Substitutions in an antibody Fv designed against an antibiotic biosynthesis monooxygenase

The target is the antibiotic biosynthesis monooxygenase of Novosphingobium sp.

Target sequence: MITYIAHMRVRRENSDAYKALIDEMAANVQAHEPGVVFYESFISDSDPEAWVVIEVYRDEAAFKAHWETDYIRPSVERTKPLIEEGSLEIRRYVSP

Starting Fv, numbered sequentially along each chain (H: heavy, L: light; target residues take no prefix): VH: QVQLQESGPGLVAPSQSLSITCTVSGFSNVLFDDNWVRQPPGKGLEWLGMIDFLDNIVYNSALKSRLSISKDNSKSQVFLKMNSLHTDDTARYYCARLDIIYEEYWGQGTTVTVSS VL: DIVLTQSPASLSASVGETVTITCRASGNIDKYLAWYQQKQGKSPQLLVYYASTRADGVPSRFSGSGSGTQYSLKINSLQPDDFGSYYCQHYDDPYTFGGGTKLEIK

Co-folded model of the target and the binder:
């Protein structure tokens, strides 16, 4: 399995809009992408502007298929303005 | 602070090959596309090709037969090779990195002159 | 391959004027169009992506618009720092640049 953990900051005034976009993506993933094991967002309980999105894919093919969907690029375009500039950090992990 | 630095040969003879290395520092994401762009003196920008975060490589169709793009993520480096050089390949060569949310970073570019 | 035709190729304007630069695509590019500014001797800088979304730190006097095959960049109330070259770029399959527009002080 392949896991991506994306950390970002989202200002309070943008958090409802960002959550709505992430929920829309999660719904598309659940409906269309059987290769995605987990796709959810979380906030820090001590800092409500600190967000994490956790994505788990069965394999490389599932990850590639996610990025080839017709809804991923529009979603990226809409989420970019809601994320604080320079705050996005993404790390990749694989099953041992 | 993200920085991109191109390193190339400067002067190259016609019919030879050029190799340019782009070294990236200060970048903290694993999902990014790397692009190569050139600009002949006094002329416009020409896209040469890219390697995306899915490892797909796409080339400018007019130059595809002469181009090779590769990378070494362990060194944070991206490579451009162009074969069968002509004098009109004289240009400033740039690398540019685009992260997944469209934050874009450019090197200062390196000049390659193709002359006898 | 998509071909981008920019117009005008050059443009003279005074500080405080409003100018519009256009970019016509040879086929539908679905708003996958960016605008770049390049000052002489410098690397290009992204102004606008996805036809109308301003990049971070870009002043609101820059605005992009368009859909399908017709796109434009409007610069309201020109400042001295706005003079230079402007390029449109299609960034889908494959990427390509327009021929550029030189914006010069009158």
């Amino acid at each position: 399995m392949i896991t991506y953990i994306a950390h970002m900051r989202v200002r309070r005034e943008n958090s409802d809009a960002y959550k709505a976009l992430i929920d829309e993506m999660a719904a598309n993933v659940q409906a269309h992408e059987p290769g995605v094991v987990f796709y959810e967002s979380f906030i820090s309980d001590s800092d409500p502007e600190a967000w994490v999105v956790i994505e788990v894919y069965r394999d490389e093919a599932a990850f590639k298929a996610h990025w080839e969907t017709d809804y991923i690029r529009p979603s990226v375009e809409r989420t970019k303005p809601l994320i604080e500039e320079g705050s996005l950090e993404i790390r990749r992990y694989v099953s041992p | 602070q993200v920085q991109l630095q191109e390193s190339g040969p400067g002067l190259v003879a016609p019919s030879q090959s050029l190799s340019i290395t782009c070294t990236v520092s200060g970048f903290s994401n694993v999902l990014f596309d790397d692009n190569w762009v050139r600009q002949p003196p006094g002329k416009g920008l020409e896209w040469l090709g890219m390697i995306d975060f899915l490892d797909n490589i796409v080339y400018n169709s007019a130059l595809k037969s002469r181009l090779s793009i590769s990378k070494d993520n362990s060194k944070s480096q991206v490579f451009l090779k162009m074969n069968s050089l002509h004098t009109d390949d004289t240009a400033r060569y740039y690398c540019a990195r685009l992260d997944i949310i469209y934050e874009e970073y450019w090197g200062q570019g390196t000049t390659v002159t193709v002359s006898s | 391959d998509i071909v981008l035709t920019q117009s005008p190729a050059s443009l003279s304007a005074s500080v405080g004027e409003t100018v519009t630069i256009t970019c016509r695509a040879s086929g539908n590019i679905d708003k996958y169009l960016a605008w770049y500014q390049q000052k002489q001797g410098k690397s290009p800088q992204l102004l606008v992506y996805y036809a109308s979304t301003r990049a971070d730190g870009v002043p609101s006097r820059f605005s992009g618009s368009g859909s399908g095959t017709q796109y434009s960049l409007k610069i309201n109330s020109l400042q001295p720092d706005d003079f230079g070259s402007y390029y449109c770029q299609h960034y889908d399959d494959p990427y390509t640049f327009g021929g550029g527009t030189k914006l010069e002080i009158k």

All structures and binding changes reported here are computational predictions, not experimental observations.

The first candidate has tyrosine in place of both H:Val30, which packs on Tyr4, Ile90, Arg91 and Arg92, and H:Asn56, which grazes Lys64. It ranks worse than the starting design, which remains the baseline. H:Tyr30 keeps the backbone hydrogen bond to Ile90 but loses Tyr4 and Arg91, and H:Tyr56 adds little. A ring may fit these target strands less well than valine.

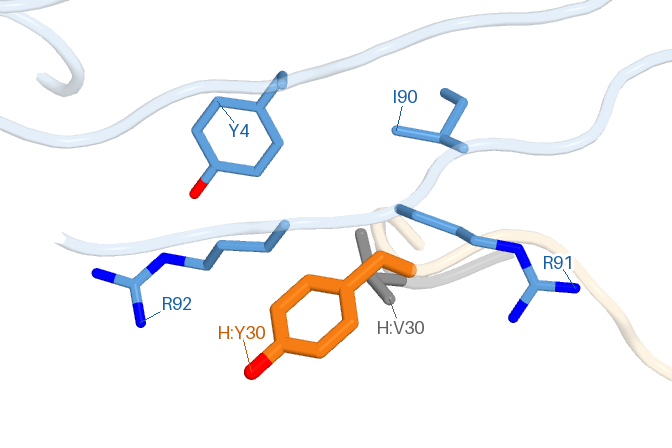
Tyrosine in place of H:Val30 near Tyr4, Ile90, Arg91 and Arg92, with the old side chain gray, the new one orange and target residues blue. Dashes in these pictures mark polar contacts in a single prediction; only those that persist from model to model count as bonds in the text.

The next candidate puts tyrosine in place of H:Phe53, proline in place of H:Ile100 and phenylalanine in place of L:Tyr32. The originals touch Phe63 and Trp67, Trp67 and Ile90, and Arg73, respectively. It scores far below the baseline. No reliable binding arrangement emerges; proline may distort CDR-H3, but the cause is unresolved.

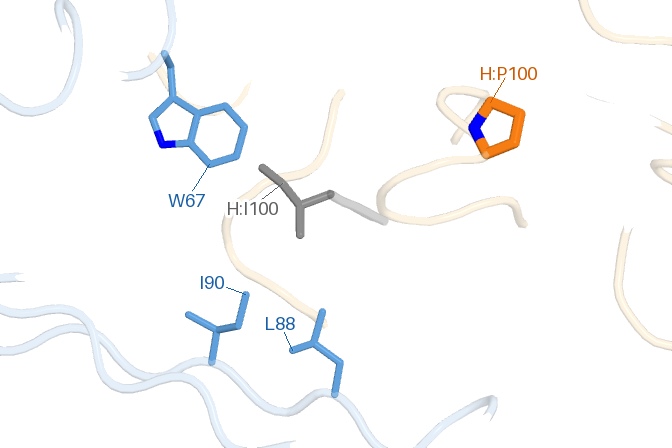
Proline in place of H:Ile100, overlaid on the earlier pose, near Trp67, Leu88 and Ile90.

Asparagine is then tried in place of H:Ile101, which packs on Lys80 and Leu88, with leucine in place of H:Tyr102 (contacting Val76 and Glu77) and tryptophan in place of L:Tyr50 (contacting Glu77). The candidate comes out behind in the prediction. H:Asn101 makes a backbone hydrogen bond with Lys80 but offers less nonpolar surface, and H:Leu102 forfeits a hydrogen bond to Glu77. Either could contribute.

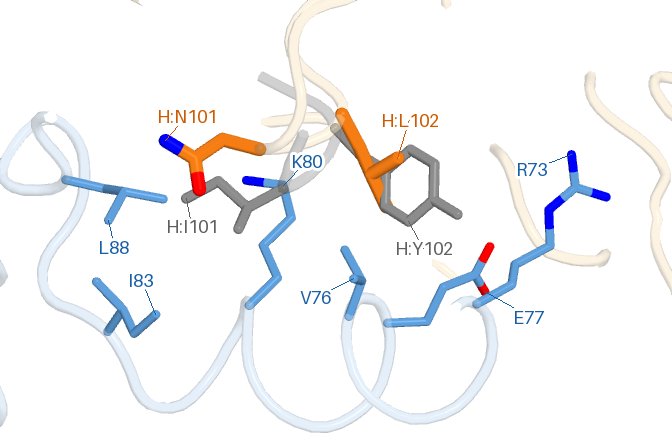
Asparagine and leucine in place of H:Ile101 and H:Tyr102, near Val76, Glu77, Lys80 and Leu88.

Another candidate has threonine in place of H:Ser28, which touches Glu89, asparagine in place of H:Leu31, which packs on Tyr4, Phe63 and Ile90, and serine in place of the marginally engaged L:Tyr91. It ranks worse. All three new residues merely brush the target, and the polar H:Asn31 probably suits its hydrophobic surroundings poorly.

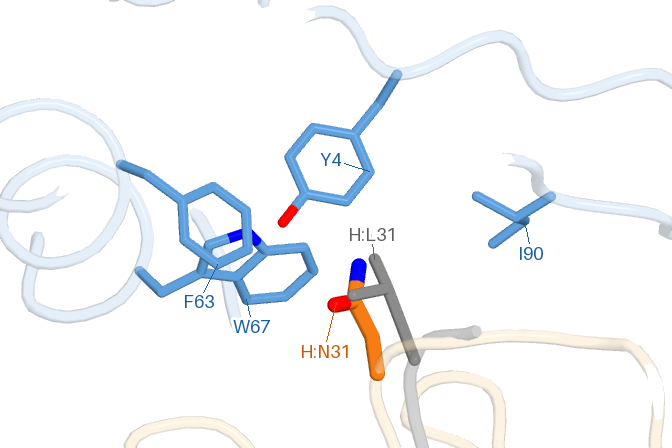
Asparagine in place of H:Leu31, near Tyr4, Phe63, Trp67 and Ile90.

Arginine in place of H:Ser28, beside Glu89, is combined with aspartate in place of H:Asn29, which hydrogen-bonds to the backbone from Leu88 to Ile90, and tyrosine in place of H:Ile101, beside Lys80 and Leu88. The candidate ranks level with the baseline and is not kept. H:Tyr101 extends to Val76, Thr79 and Ile83, and H:Arg28 pairs with Glu89, though near the like-charged Arg91. H:Asp29 loses the hydrogen bonds, so gains and losses may cancel.

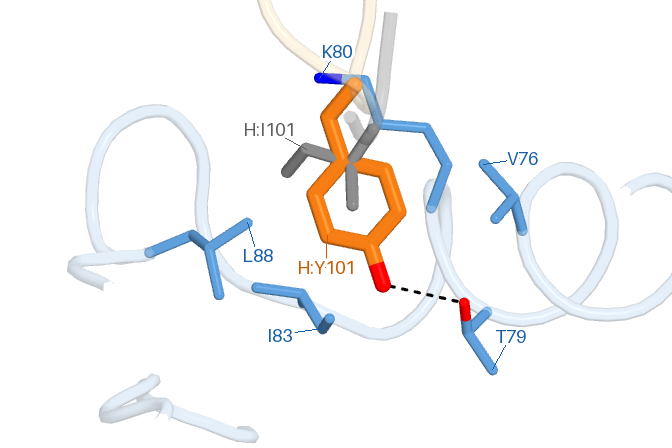
Tyrosine in place of H:Ile101, near Val76, Thr79, Lys80, Ile83 and Leu88.

The following candidate carries isoleucine in place of H:Leu54 (on Phe63 and Lys64), serine in place of H:Ile100 (on Trp67 and Ile90) and asparagine in place of H:Tyr102 (on Val76 and Glu77). It scores below the baseline. H:Ile54 adds Trp67 and Glu68, but both new CDR-H3 residues abandon their former partners for Lys80, plausibly sacrificing hydrophobic packing.

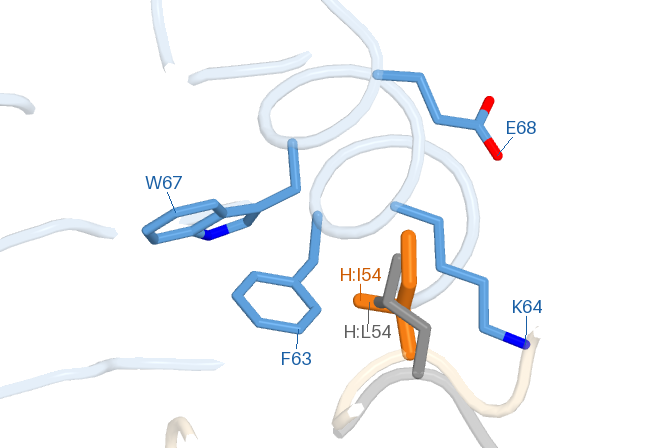
Isoleucine in place of H:Leu54, near Phe63, Lys64, Trp67 and Glu68.

Next come phenylalanine in place of H:Val30, backbone-bonded to Ile90, and tryptophan in place of L:Asp92, salt-bridged to Arg73. The prediction puts this candidate behind. H:Phe30 retains only Tyr4 and Arg92, and L:Trp92 finds no stable partner. Losing both polar links is a likely explanation.

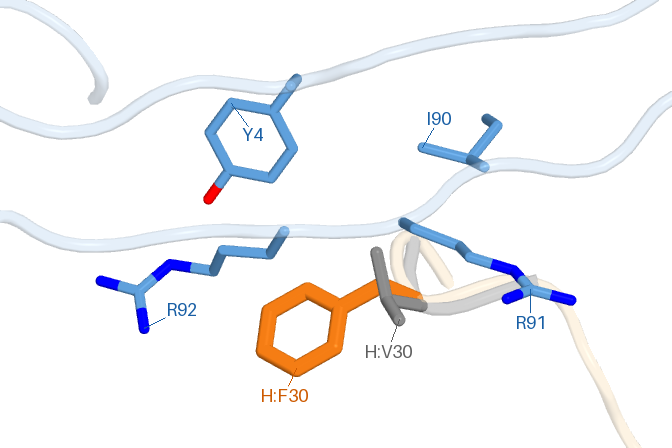
Phenylalanine in place of H:Val30, near Tyr4, Ile90, Arg91 and Arg92.

A further candidate has aspartate in place of H:Ser28, tyrosine in place of H:Val30 and threonine in place of H:Ile101, whose partners include Glu89, Tyr4 and Leu88, respectively. It ranks worse. H:Thr101 keeps its neighbors, but H:Tyr30 again loses Tyr4, and H:Asp28 is probably repelled by Glu89.

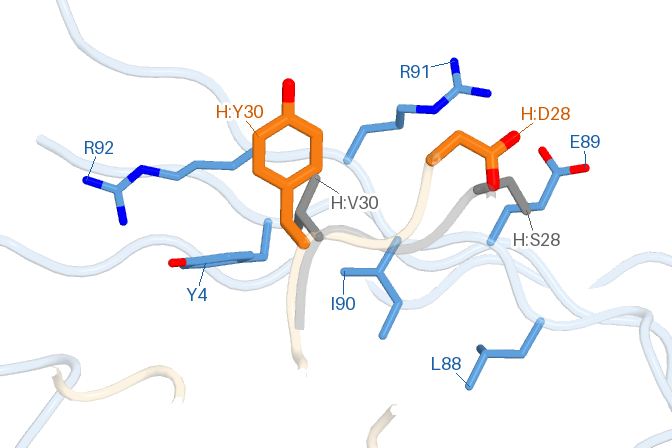
Aspartate and tyrosine in place of H:Ser28 and H:Val30, near Tyr4 and Leu88 through Arg92.

Glycine in place of H:Leu31, which rests on Tyr4, Phe63 and Ile90, is paired with histidine in place of L:Tyr91, which skims Arg73 and Glu77. The candidate falls far behind in the prediction. Its placement on the target is uncertain, perhaps because glycine removes a hydrophobic anchor and loosens CDR-H1.

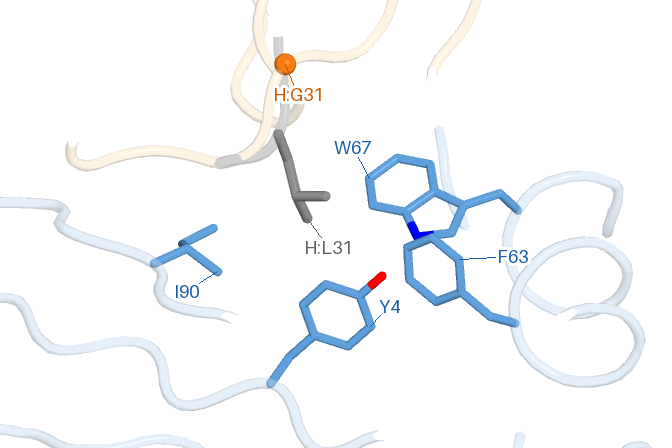
Glycine in place of H:Leu31, near Tyr4, Phe63, Trp67 and Ile90.

The next pair is phenylalanine in place of H:Ile101, which contacts Lys80 and Leu88, and lysine in place of H:Glu103, which forms a salt bridge with Lys80 and a hydrogen bond to the Gly86 backbone. This candidate ranks better and becomes the baseline. H:Phe101 packs on Val76, Thr79, Lys80, Ile83 and Leu88, with a backbone hydrogen bond to Lys80, while H:Lys103 only grazes Glu85. Filling this largely nonpolar patch seems to outweigh the lost polar bonds, including those of H:Asn29, although neither substitution is tested alone.

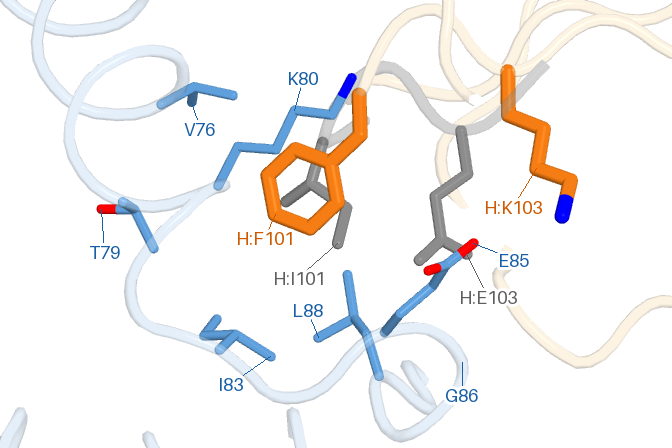
Phenylalanine and lysine in place of H:Ile101 and H:Glu103, near Val76, Lys80, Ile83, Glu85 and Leu88.

Isoleucine in place of H:Leu98 and phenylalanine in place of L:Tyr91 alter residues with no lasting target contact in this baseline. The candidate scores above it, and both substitutions are carried forward. Neither new residue engages the target, and although H:Ser28 regains Glu89, the contacts do not clearly explain the improvement.

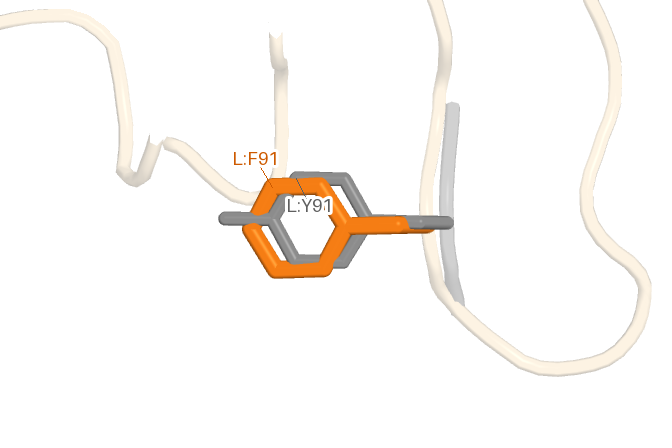
Phenylalanine in place of L:Tyr91, with no target residue close enough to draw.

Tyrosine in place of H:Phe53, which packs on Phe63 and Trp67, now accompanies lysine in place of H:Tyr102, which only brushes Glu77. The result ranks worse. H:Tyr53 loses Phe63, and H:Lys102 has no steady partner. The added hydroxyl may be unwelcome against the aromatic patch.

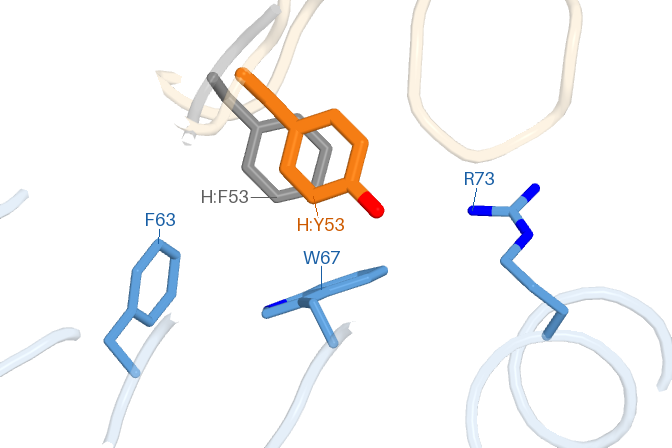
Tyrosine in place of H:Phe53, near Phe63, Trp67 and Arg73.

Another candidate has phenylalanine in place of H:Val30 (on Tyr4, Ile90 and Arg91), tryptophan in place of H:Ile100 (on Trp67 and Val76) and glutamine in place of L:Asp56 (salt-bridged to Lys80). It scores far below the baseline. Both rings find new partners and L:Gln56 hydrogen-bonds to Glu85, but the salt bridge and the backbone bond from H:Val30 to Ile90 disappear. The extra bulk may displace the loops.

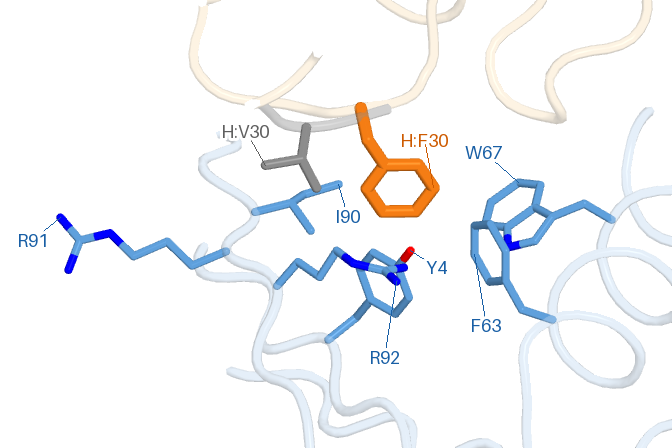
Phenylalanine in place of H:Val30, near Tyr4, Phe63, Trp67 and Ile90.

Tyrosine in place of H:Asn56, at the edge of Lys64, is tried with methionine in place of H:Phe101, which spans the patch from Val76 to Leu88. This candidate comes out behind in the prediction. H:Tyr56 hydrogen-bonds to Glu68, but H:Met101 misses Thr79 and Ile83, suggesting that a flexible chain fills the site less well than a ring.

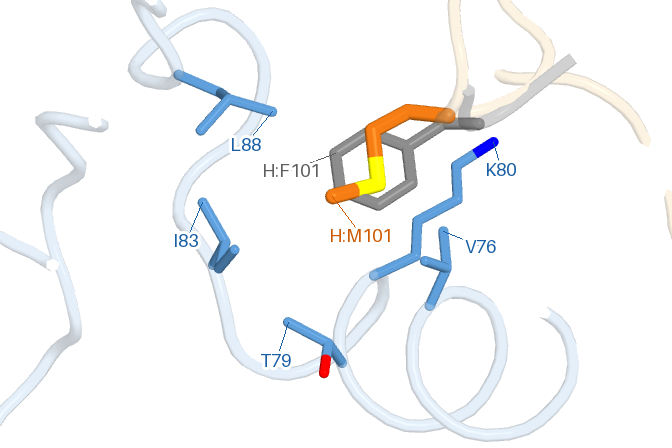
Methionine in place of H:Phe101, near Val76, Thr79, Lys80, Ile83 and Leu88.

The next candidate has isoleucine in place of H:Leu54, now on Phe63, Lys64 and Trp67, and serine in place of L:Asp56, which pairs with Lys80. It ranks worse. H:Ile54 keeps the same partners, whereas L:Ser56 only skims Glu85, pointing to the lost salt bridge as the likelier cause.

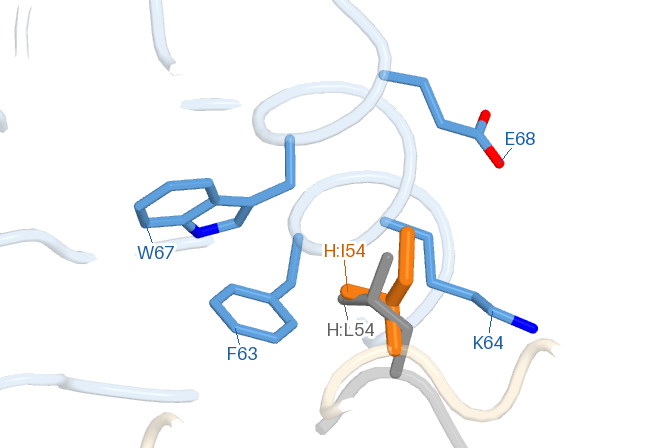
Isoleucine in place of H:Leu54, near Phe63, Lys64, Trp67 and Glu68.

Glycine in place of H:Ile100, which packs on Trp67 and Val76, comes with tryptophan in place of L:Tyr50, which lightly touches Glu77. The candidate ranks far worse. No dependable complex is predicted, possibly because glycine strips away packing and makes CDR-H3 more flexible.

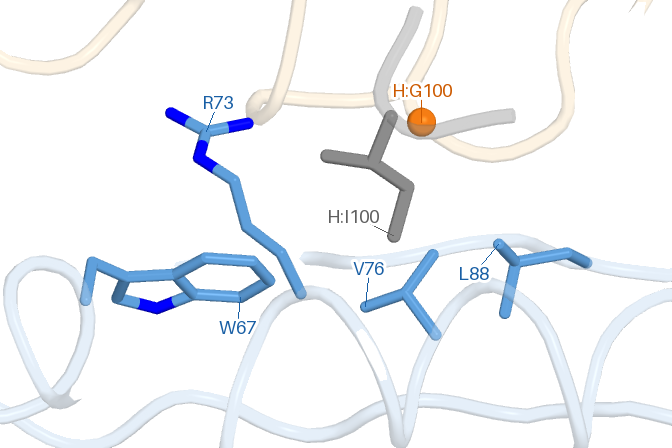
Glycine in place of H:Ile100, near Trp67, Arg73, Val76 and Leu88.

Isoleucine in place of H:Leu54, on the helix bearing Phe63, is next combined with aspartate in place of H:Phe101, on the patch around Ile83. This candidate scores far below the baseline. H:Ile54 again preserves its contacts. H:Asp101 gains a salt bridge with Lys80 but loses Val76, Thr79 and Ile83, and several CDR-H1 contacts lapse. Charge appears a poor exchange for packing here.

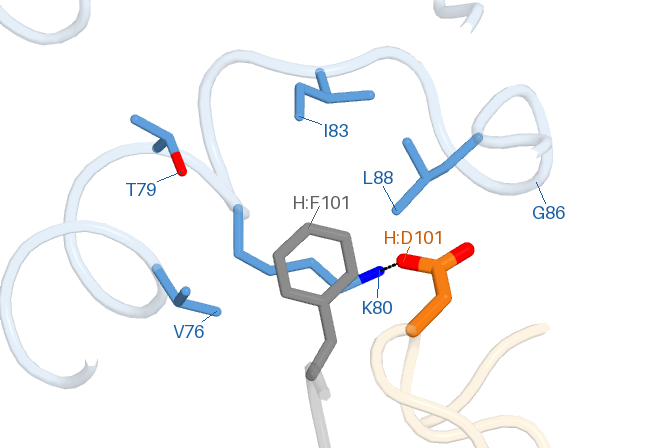
Aspartate in place of H:Phe101, near Val76, Thr79, Lys80, Ile83 and Leu88.

A further candidate puts threonine in place of H:Ser28, leucine in place of H:Phe32 and aspartate in place of H:Asn56. The serine touches Glu89 and is backbone-bonded to Ile90, the phenylalanine has no steady contact, and the asparagine grazes Lys64. It comes out ahead in the prediction and becomes the baseline. H:Thr28 preserves the serine's contacts, and H:Leu32 remains unengaged. H:Asp56 forms a salt bridge with Lys64, the most evident source of the gain despite nearby Glu68, though its effect is not isolated.

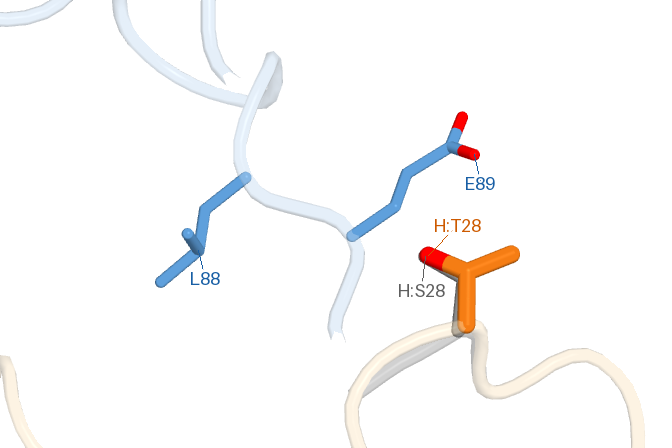
Threonine in place of H:Ser28, near Leu88 and Glu89.

This baseline is the best design overall and ranks far better than the start, with a confidently predicted interface. It carries the substitutions H:Thr28, H:Leu32, H:Asp56, H:Ile98, H:Phe101, H:Lys103 and L:Phe91.

Final sequence: VH: QVQLQESGPGLVAPSQSLSITCTVSGFTNVLLDDNWVRQPPGKGLEWLGMIDFLDDIVYNSALKSRLSISKDNSKSQVFLKMNSLHTDDTARYYCARIDIFYKEYWGQGTTVTVSS VL: DIVLTQSPASLSASVGETVTITCRASGNIDKYLAWYQQKQGKSPQLLVYYASTRADGVPSRFSGSGSGTQYSLKINSLQPDDFGSYYCQHFDDPYTFGGGTKLEIK

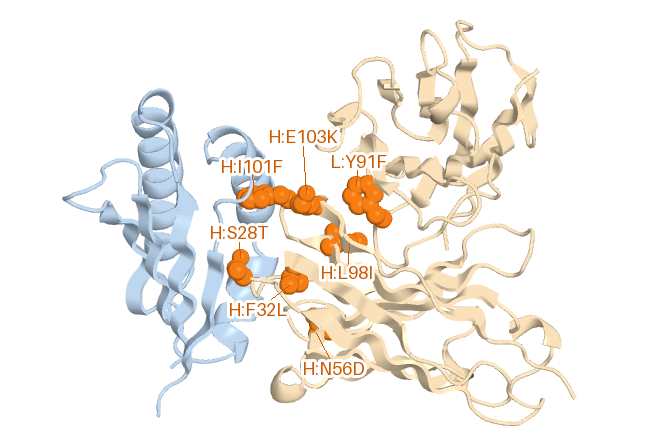
The final complex, with the target pale blue, the binder pale orange and side chains that differ from the start as orange spheres.

The predictions favor a mostly hydrophobic interface carried by the heavy chain. The patch formed by Val76, Lys80, Ile83 and Leu88 favors an aromatic ring, best seen with H:Phe101. Tyr4, Phe63, Trp67 and Ile90 suit the nonpolar H:Val30, H:Leu31, H:Phe53, H:Leu54 and H:Ile100, while H:Thr28 and H:Val30 pair their backbones with Ile90. Acidic side chains at H:Asp56 and L:Asp56 complement Lys64 and Lys80.

Because substitutions are tested in groups, these preferences are inferences. The predictions argue against rings in place of H:Val30, glycine or polar residues in place of H:Leu31 or H:Ile100, proline or tryptophan in place of H:Ile100, small polar or acidic residues in place of H:Phe101, and removing the charge of L:Asp56.